# A nanobody interface on a NUDIX hydrolase

The binder covers a face of a Bacillota NUDIX-family hydrolase built from β-strands and flanked by loops and helices. Aromatic and aliphatic side chains lie there among charged ones and exposed stretches of backbone. All structures are model-generated, and every effect on binding is a prediction from them rather than a measurement.

Target sequence: MEKTVNKNYVYQGRIIKVRNDDALAENGNPCKREIVEHRGGAAILAVEEKKFVYLVRQYRYAYEKELLEIPAGKIEENENPYDTAIRELEEELGLKADKIEPFGEVYPTPGYCNEIIRLYLAEKFVRTHTHFDDDEYLESFKLTLDEAIKMIMDGTIKDSKTIVALLKYKEMQKG

Starting nanobody (VHH): QVQLQESGGGLVQAGGSLRLSCAASGNTLDGYGMGWYRQAPGKEREFVAAIGKKGRTLYADSVKGRFTISRDNAKNTVYLQMNSLKPEDTAVYYCASQIGDYWGQGTQVTVSS

In silico complex, binder last:
């Protein structure tokens, strides 16, 4: 068990805070631990007819490219993850779900970041508009689940929360 | 309310080409992603290709390099150009919107050896 002696914040931004802590290693020796704090997020896998899944194309500045992902977003102040997932489904895809199910969690970068992404599953939802002319939503793709899994296996899908959600859902269909 | 109608299917010899069209009526497609799916007898419907509202494309591995999806928003139509056709491409081909509620009736593609 390592012990924190001092939390030393070296950067405090809008999205993350960075610490370089004074700590004691398990052997009792002084050490430094670099930690990134992040409020965390929620992500939602929307499934139609148990066979079709919705992905969005999300630009990721840190990688300077677009990734294929399930809808997701940062948990806002005083917002629970369940409501975050419903909100992001509507904001990113224009789909509204009245009820969603918890679907696990992932720790995307446990080596130095305390971010937790809560996963949700939506199997019943409606479109928020009956007209196809809204440019405010992300570019989306409806894939069969089997093709999405093939895209995981060939490296087309690289986002960890998306990989976890898709494979978890596929495994559940076996039981 | 959108109605989708596929056309351009038929019988073709292996190695040949076909161009499928998916014409929409009742509303415009230019705000939506569209896709092509296919179903062979005795098999489940499978994904073939998709084109997002911004024009980015995705293909099933089995058709990459042979099929090209495109859209012409002025004609409210999505196309699937199918080259180097193989007998295993034989199926009913369906177009659908990204929102899942709008499917065409399907067009038969038969590839003979």

Residues are numbered sequentially along each chain, not by an antibody scheme. Every substitution is in the binder, and each mutant is built on and compared with the current lead, initially the starting design.

## CDR2 and CDR3 along the target strands

I99V, in CDR3, ranks worse than the starting design. Binder Ile99 rests against target Arg127 and hydrogen-bonds to it through the backbone. Valine is one carbon shorter and may fill the space less well, but the mutant cannot be placed reliably enough to tell.

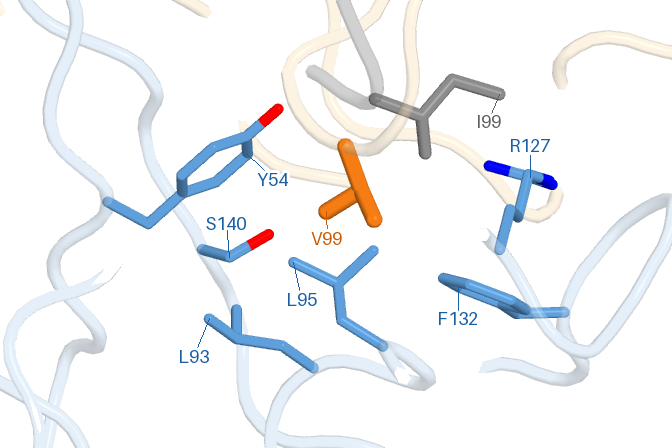
I99V near target Tyr54, Leu93, Leu95 and Arg127, with the old side chain gray, the new one orange and target residues blue. Only one of the repeated predictions is pictured each time, with dashes for its possible hydrogen bonds; the text goes by what most predictions agree on, which may be fewer bonds.

The CDR2 substitution A50Y also ranks worse. Binder Ala50 sits against target Phe141, and with tyrosine the model finds no dependable binding geometry. The space beside Phe141 may suit a methyl group better than a ring.

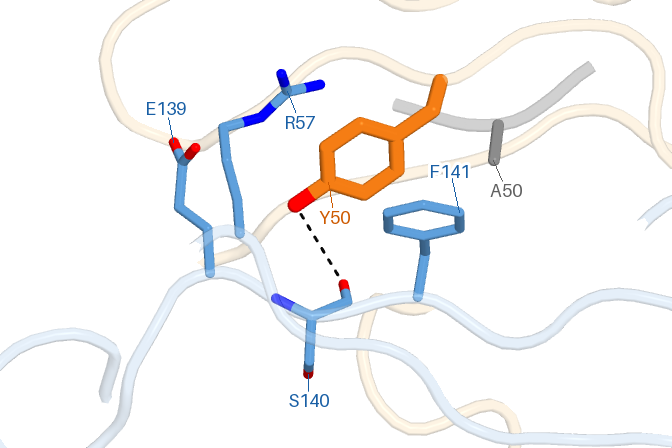
A50Y beside target Glu139, Ser140 and Phe141.

G55L/S97T, spanning CDR2 and CDR3, ranks worse. Binder Gly55 and Ser97 make backbone hydrogen bonds to target Glu139 and Lys142, respectively. Leucine restricts a backbone that glycine leaves flexible, and threonine adds a branch next to the main chain. Either could disturb these bonds, although the resulting complex is too uncertain to show it.

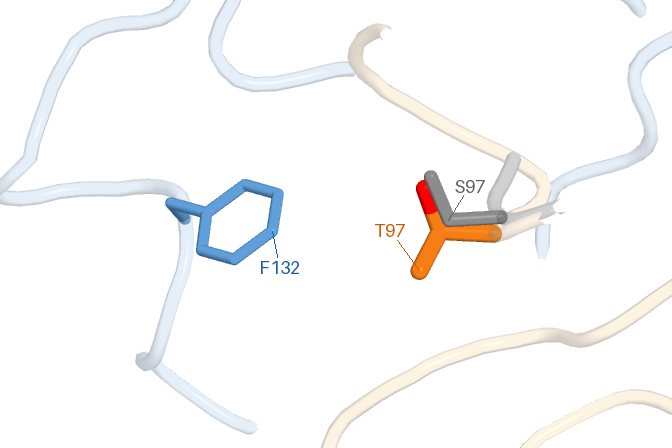
S97T with target Phe132.

With R56Y/L58V, both in CDR2, the binder ranks worse. Its Arg56 forms a salt bridge with target Glu66, despite the like charge of target Arg57 nearby, while its Leu58 meets target Leu68, Phe141 and Met151. The mutant has no well-defined position on the target. Losing the positive charge and shortening the hydrophobic side chain are both plausible costs.

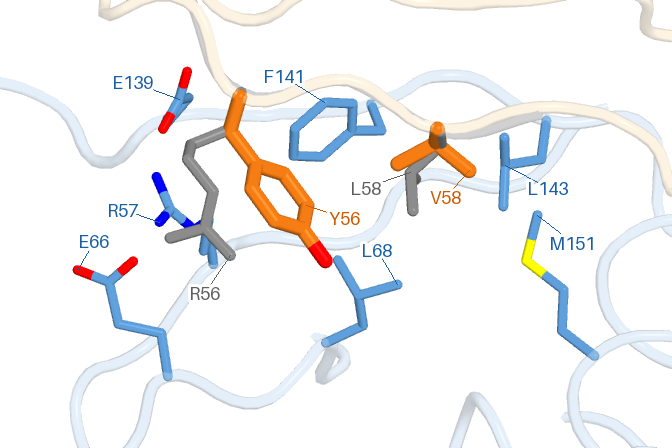
R56Y/L58V among target Arg57, Glu66, Leu68, Phe141 and Met151.

G100L/D101F, in CDR3, ranks worse. Binder Gly100 makes a backbone hydrogen bond to target Tyr54, and Asp101 lies near the similarly charged target Glu48. Removing that charge might help, but two bulky side chains may crowd the loop, and no trustworthy complex emerges. The starting design remains the current lead.

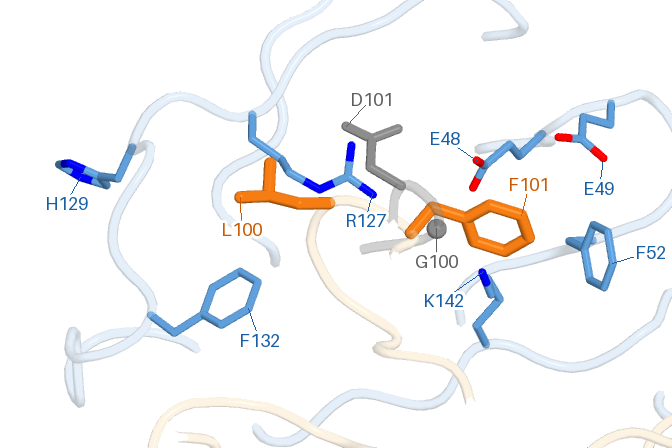
G100L/D101F laid onto the earlier design's pose, near target Glu48, Phe52 and Lys142.

## The CDR2 turn and neighbouring positions

K53V ranks far better and becomes the current lead. Binder Lys53 contacts target Glu139 and hydrogen-bonds to the backbone of target Tyr137. Valine gives up those interactions, keeps the backbone hydrogen bond to Glu139 and lies against Tyr137. A compact nonpolar group probably suits this aromatic neighbour and costs less to immobilize than a flexible lysine. The gain comes even though binder Asp101 now approaches another acid, target Glu49.

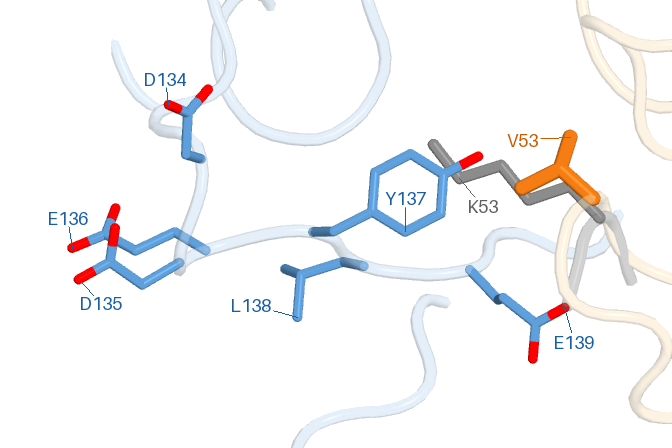
K53V beside target Tyr137, Leu138 and Glu139.

Y32L/L58D ranks far worse than this lead. Binder Tyr32, in CDR1, now lies against target Arg127, and Leu58 still covers the Leu68, Phe141 and Met151 patch. The mutant's placement is unresolved. Burying a carboxylate on that nonpolar patch is expected to be costly, though loss of the aromatic ring may also contribute.

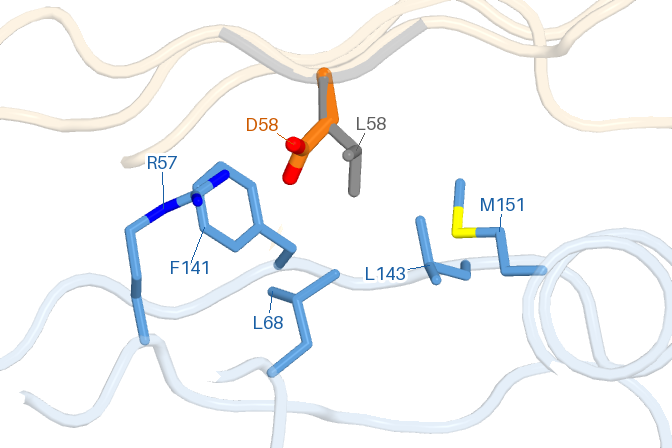
L58D laid onto the earlier design's pose, near target Leu68, Phe141 and Met151.

For G52K/V53F, the ranking is far worse. Binder Gly52 only grazes target Glu139 and Phe141, next to the Val53 contact with Tyr137. The model cannot dock the mutant convincingly. Two larger side chains may hold the turn away from the target strand, but their effects cannot be separated.

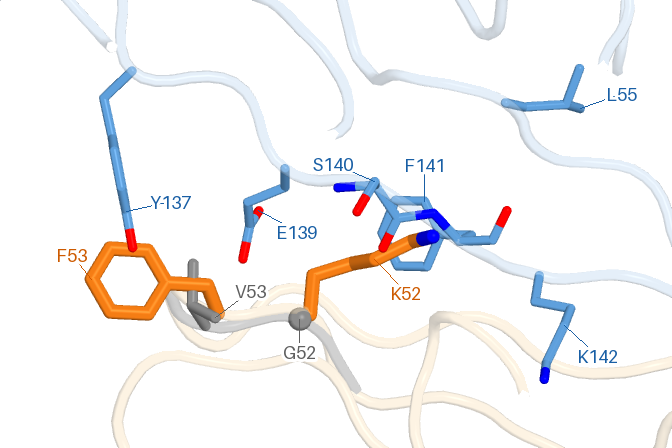
G52K/V53F laid onto the earlier design's pose, along target Tyr137, Glu139 and Phe141.

V53G/L58M likewise ranks far worse. Glycine removes the side chain that meets target Tyr137, and methionine puts a more flexible chain in place of the leucine at target Leu68, Phe141 and Met151. Both could loosen the fit of CDR2, although there is no reliable structure to check.

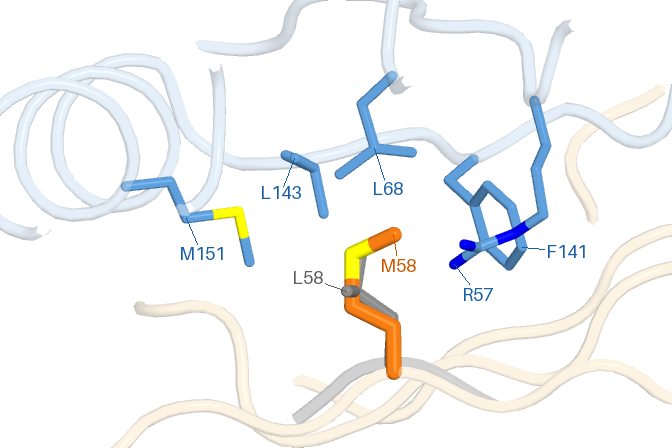
L58M near target Leu68, Phe141 and Met151.

## The surface around target Arg127

I99V, now made on the K53V lead, again ranks worse. Here binder Ile99 touches target Tyr54, Leu93 and Arg127. Valine keeps the Arg127 contact and reaches target Leu95, but loses Tyr54, Leu93 and the backbone hydrogen bond to Arg127. Isoleucine's extra carbon appears to help seat CDR3 in this partly hydrophobic site.

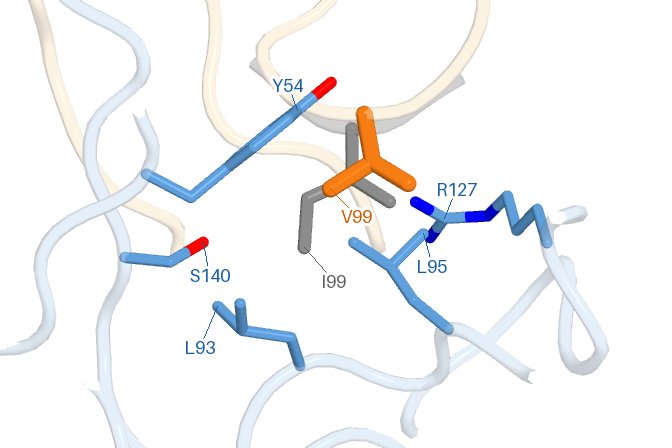
I99V among target Tyr54, Leu93, Leu95 and Arg127.

A50F/Q98E ranks worse. Binder Phe50 keeps alanine's contact with target Phe141 and adds Lys142. In CDR3, Gln98 lies along target Phe141 and Lys142 and hydrogen-bonds to the Lys142 backbone, whereas Glu98 instead forms a salt bridge with target Arg127 and a hydrogen bond to Ser140. Binder Ser97 also loses its backbone bond to Lys142. The new interactions apparently do not repay the weakened attachment to the strand.

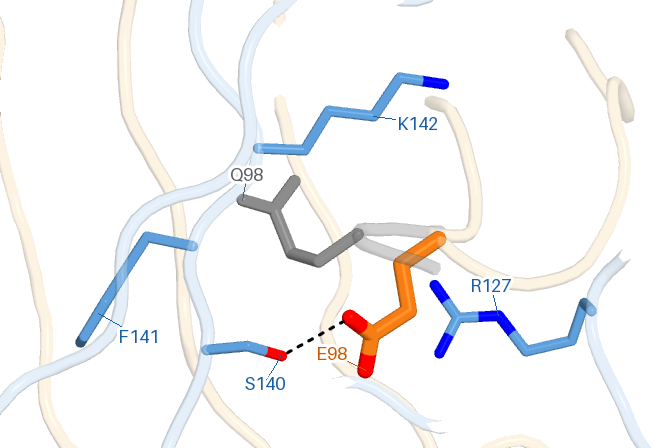
Q98E with target Arg127, Ser140, Phe141 and Lys142.

The single substitution Y32F ranks worse. Binder Tyr32 leans on target Arg127, while phenylalanine loses that contact and only brushes target Thr130. The hydroxyl may help position the ring against the arginine, although no hydrogen bond from it is identified.

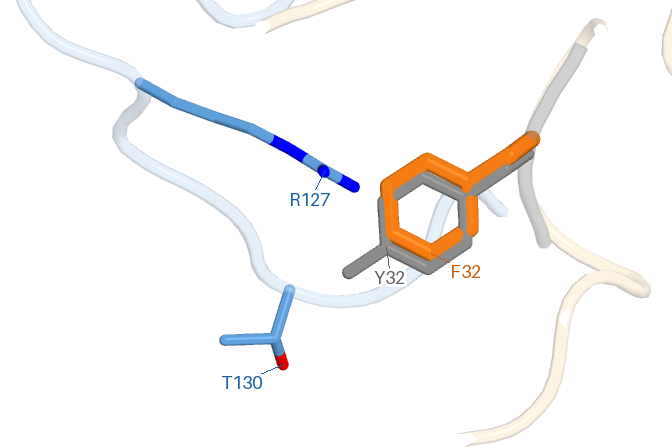
Y32F near target Arg127 and Thr130.

G31V/S97P ranks far better and is carried forward, with K53V, as the current lead. In CDR1, binder Gly31 has only marginal contact with target Arg127, whereas valine settles against target Thr130. Pro97 gives up serine's backbone hydrogen bond to target Lys142 and hardly meets the target. Elsewhere, binder Val53 gains contact with target Glu139, Ile99 reaches target Ser140, and Gly100 regains its backbone bond to target Tyr54. Valine adds nonpolar surface and proline may stiffen CDR3 in a useful shape, but neither can be credited alone.

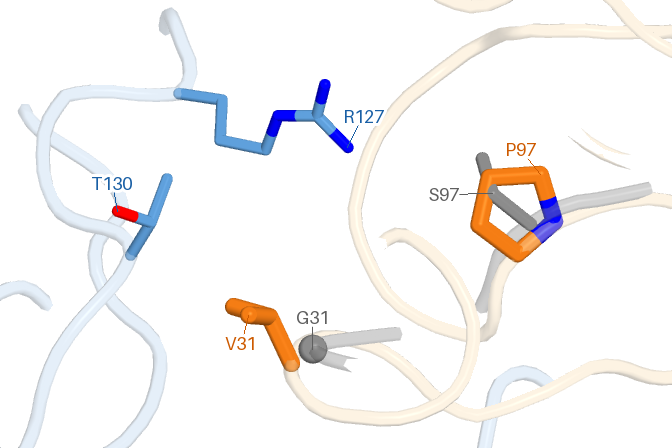
G31V/S97P with target Arg127 and Thr130.

## The loop bases and CDR1

Y59F/A96L ranks far worse. Binder Tyr59 skims target Glu147 and Met151, and phenylalanine retains only the faint Met151 contact. Leu96 presses on target Lys142, which alanine scarcely reaches. Binder Tyr37, Phe47 and Leu58 gain contacts with target Thr144, Met151 and Leu143, respectively. However, binder Val53 and Lys54 both leave target Tyr137, and Val53 also loses its packing with Glu139. The binder seems to shift at the expense of its CDR2 turn.

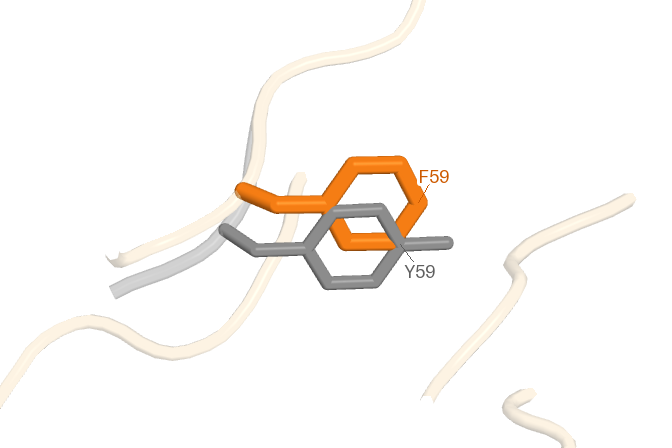
Y59F, with no target residue close enough to be drawn.

V31L/Q98E also ranks far worse. Binder Leu31 trades valine's contact with target Thr130 for a glancing one with Phe132. Glu98 loses glutamine's packing along target Phe141 and Lys142, and its hydrogen bond moves from the Lys142 backbone to that of Phe141. Binder Leu58 gains target Leu143 and Met151, and Ala60 gains Glu147, but Val53 and Lys54 lose the same contacts as in the preceding mutant. This again suggests that gains elsewhere do not replace the fit at Tyr137.

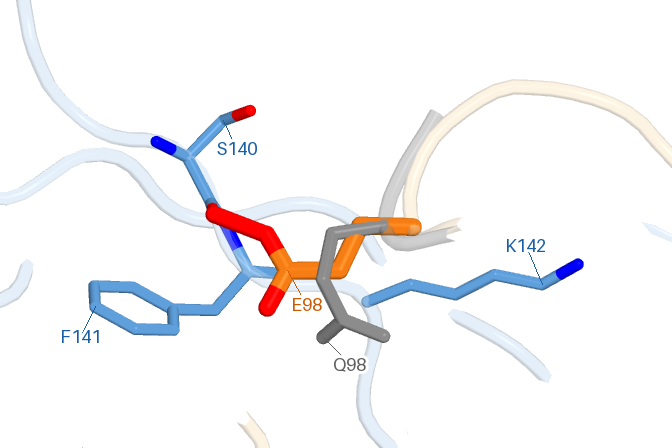
Q98E beside target Ser140, Phe141 and Lys142.

With Y32W/L58A, the design ranks far worse. Binder Tyr32 contacts target Arg127, and Leu58 contacts target Leu68 and Phe141. Tryptophan may be too large for the first site and alanine too small for the second, but the mutant's binding mode remains undetermined.

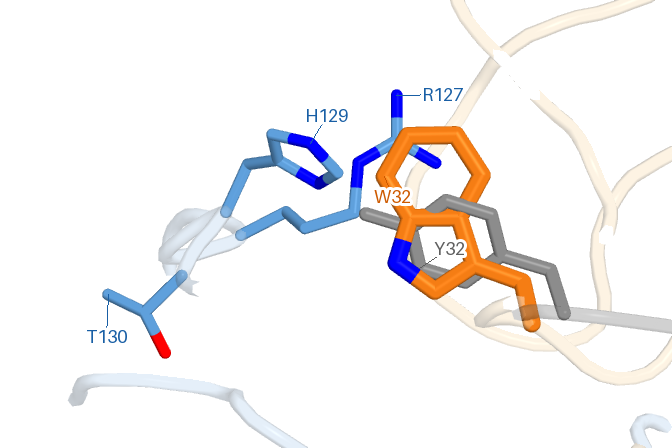
Y32W near target Arg127, His129 and Thr130.

## The interface as a whole

The best design carries G31V/K53V/S97P. It ranks far better than the starting nanobody, and its interface is predicted with confidence.

Final nanobody: QVQLQESGGGLVQAGGSLRLSCAASGNTLDVYGMGWYRQAPGKEREFVAAIGVKGRTLYADSVKGRFTISRDNAKNTVYLQMNSLKPEDTAVYYCAPQIGDYWGQGTQVTVSS

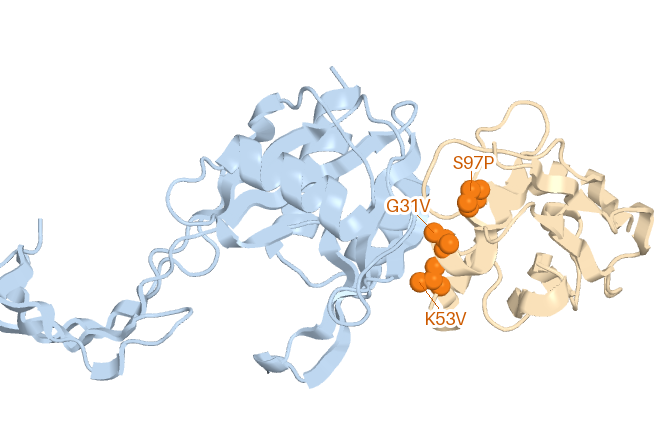
The final complex, with the target pale blue, the binder pale orange and the side chains that differ from the start as orange spheres.

The predictions favor a binder that follows the target from Tyr137 to Lys142, with hydrogen bonds from the CDR2 backbone to Glu139 and a compact nonpolar residue, valine, at position 53 against Tyr137. Around target Arg127, they favor Ile99 over valine and Tyr32 over phenylalanine. Val31 at target Thr130 and Pro97 in CDR3 are supported as a pair.

The favored design also keeps a small Ala50 and a hydrophobic Leu58 at target Phe141, a positive Arg56 at target Glu66, and a neutral Gln98 along target Lys142. Evidence for the last three comes only from double mutants. Binder framework residues Tyr37 and Trp103 cover target Phe52, and Phe47 covers target Leu143, Thr144 and Glu147, though none of them is varied here.

The predictions argue against a ring at position 50 and, less directly, against bulk at binder glycines 52, 55 and 100, an acid at 58 or 98, and any added contact that pulls CDR2 away from target Tyr137.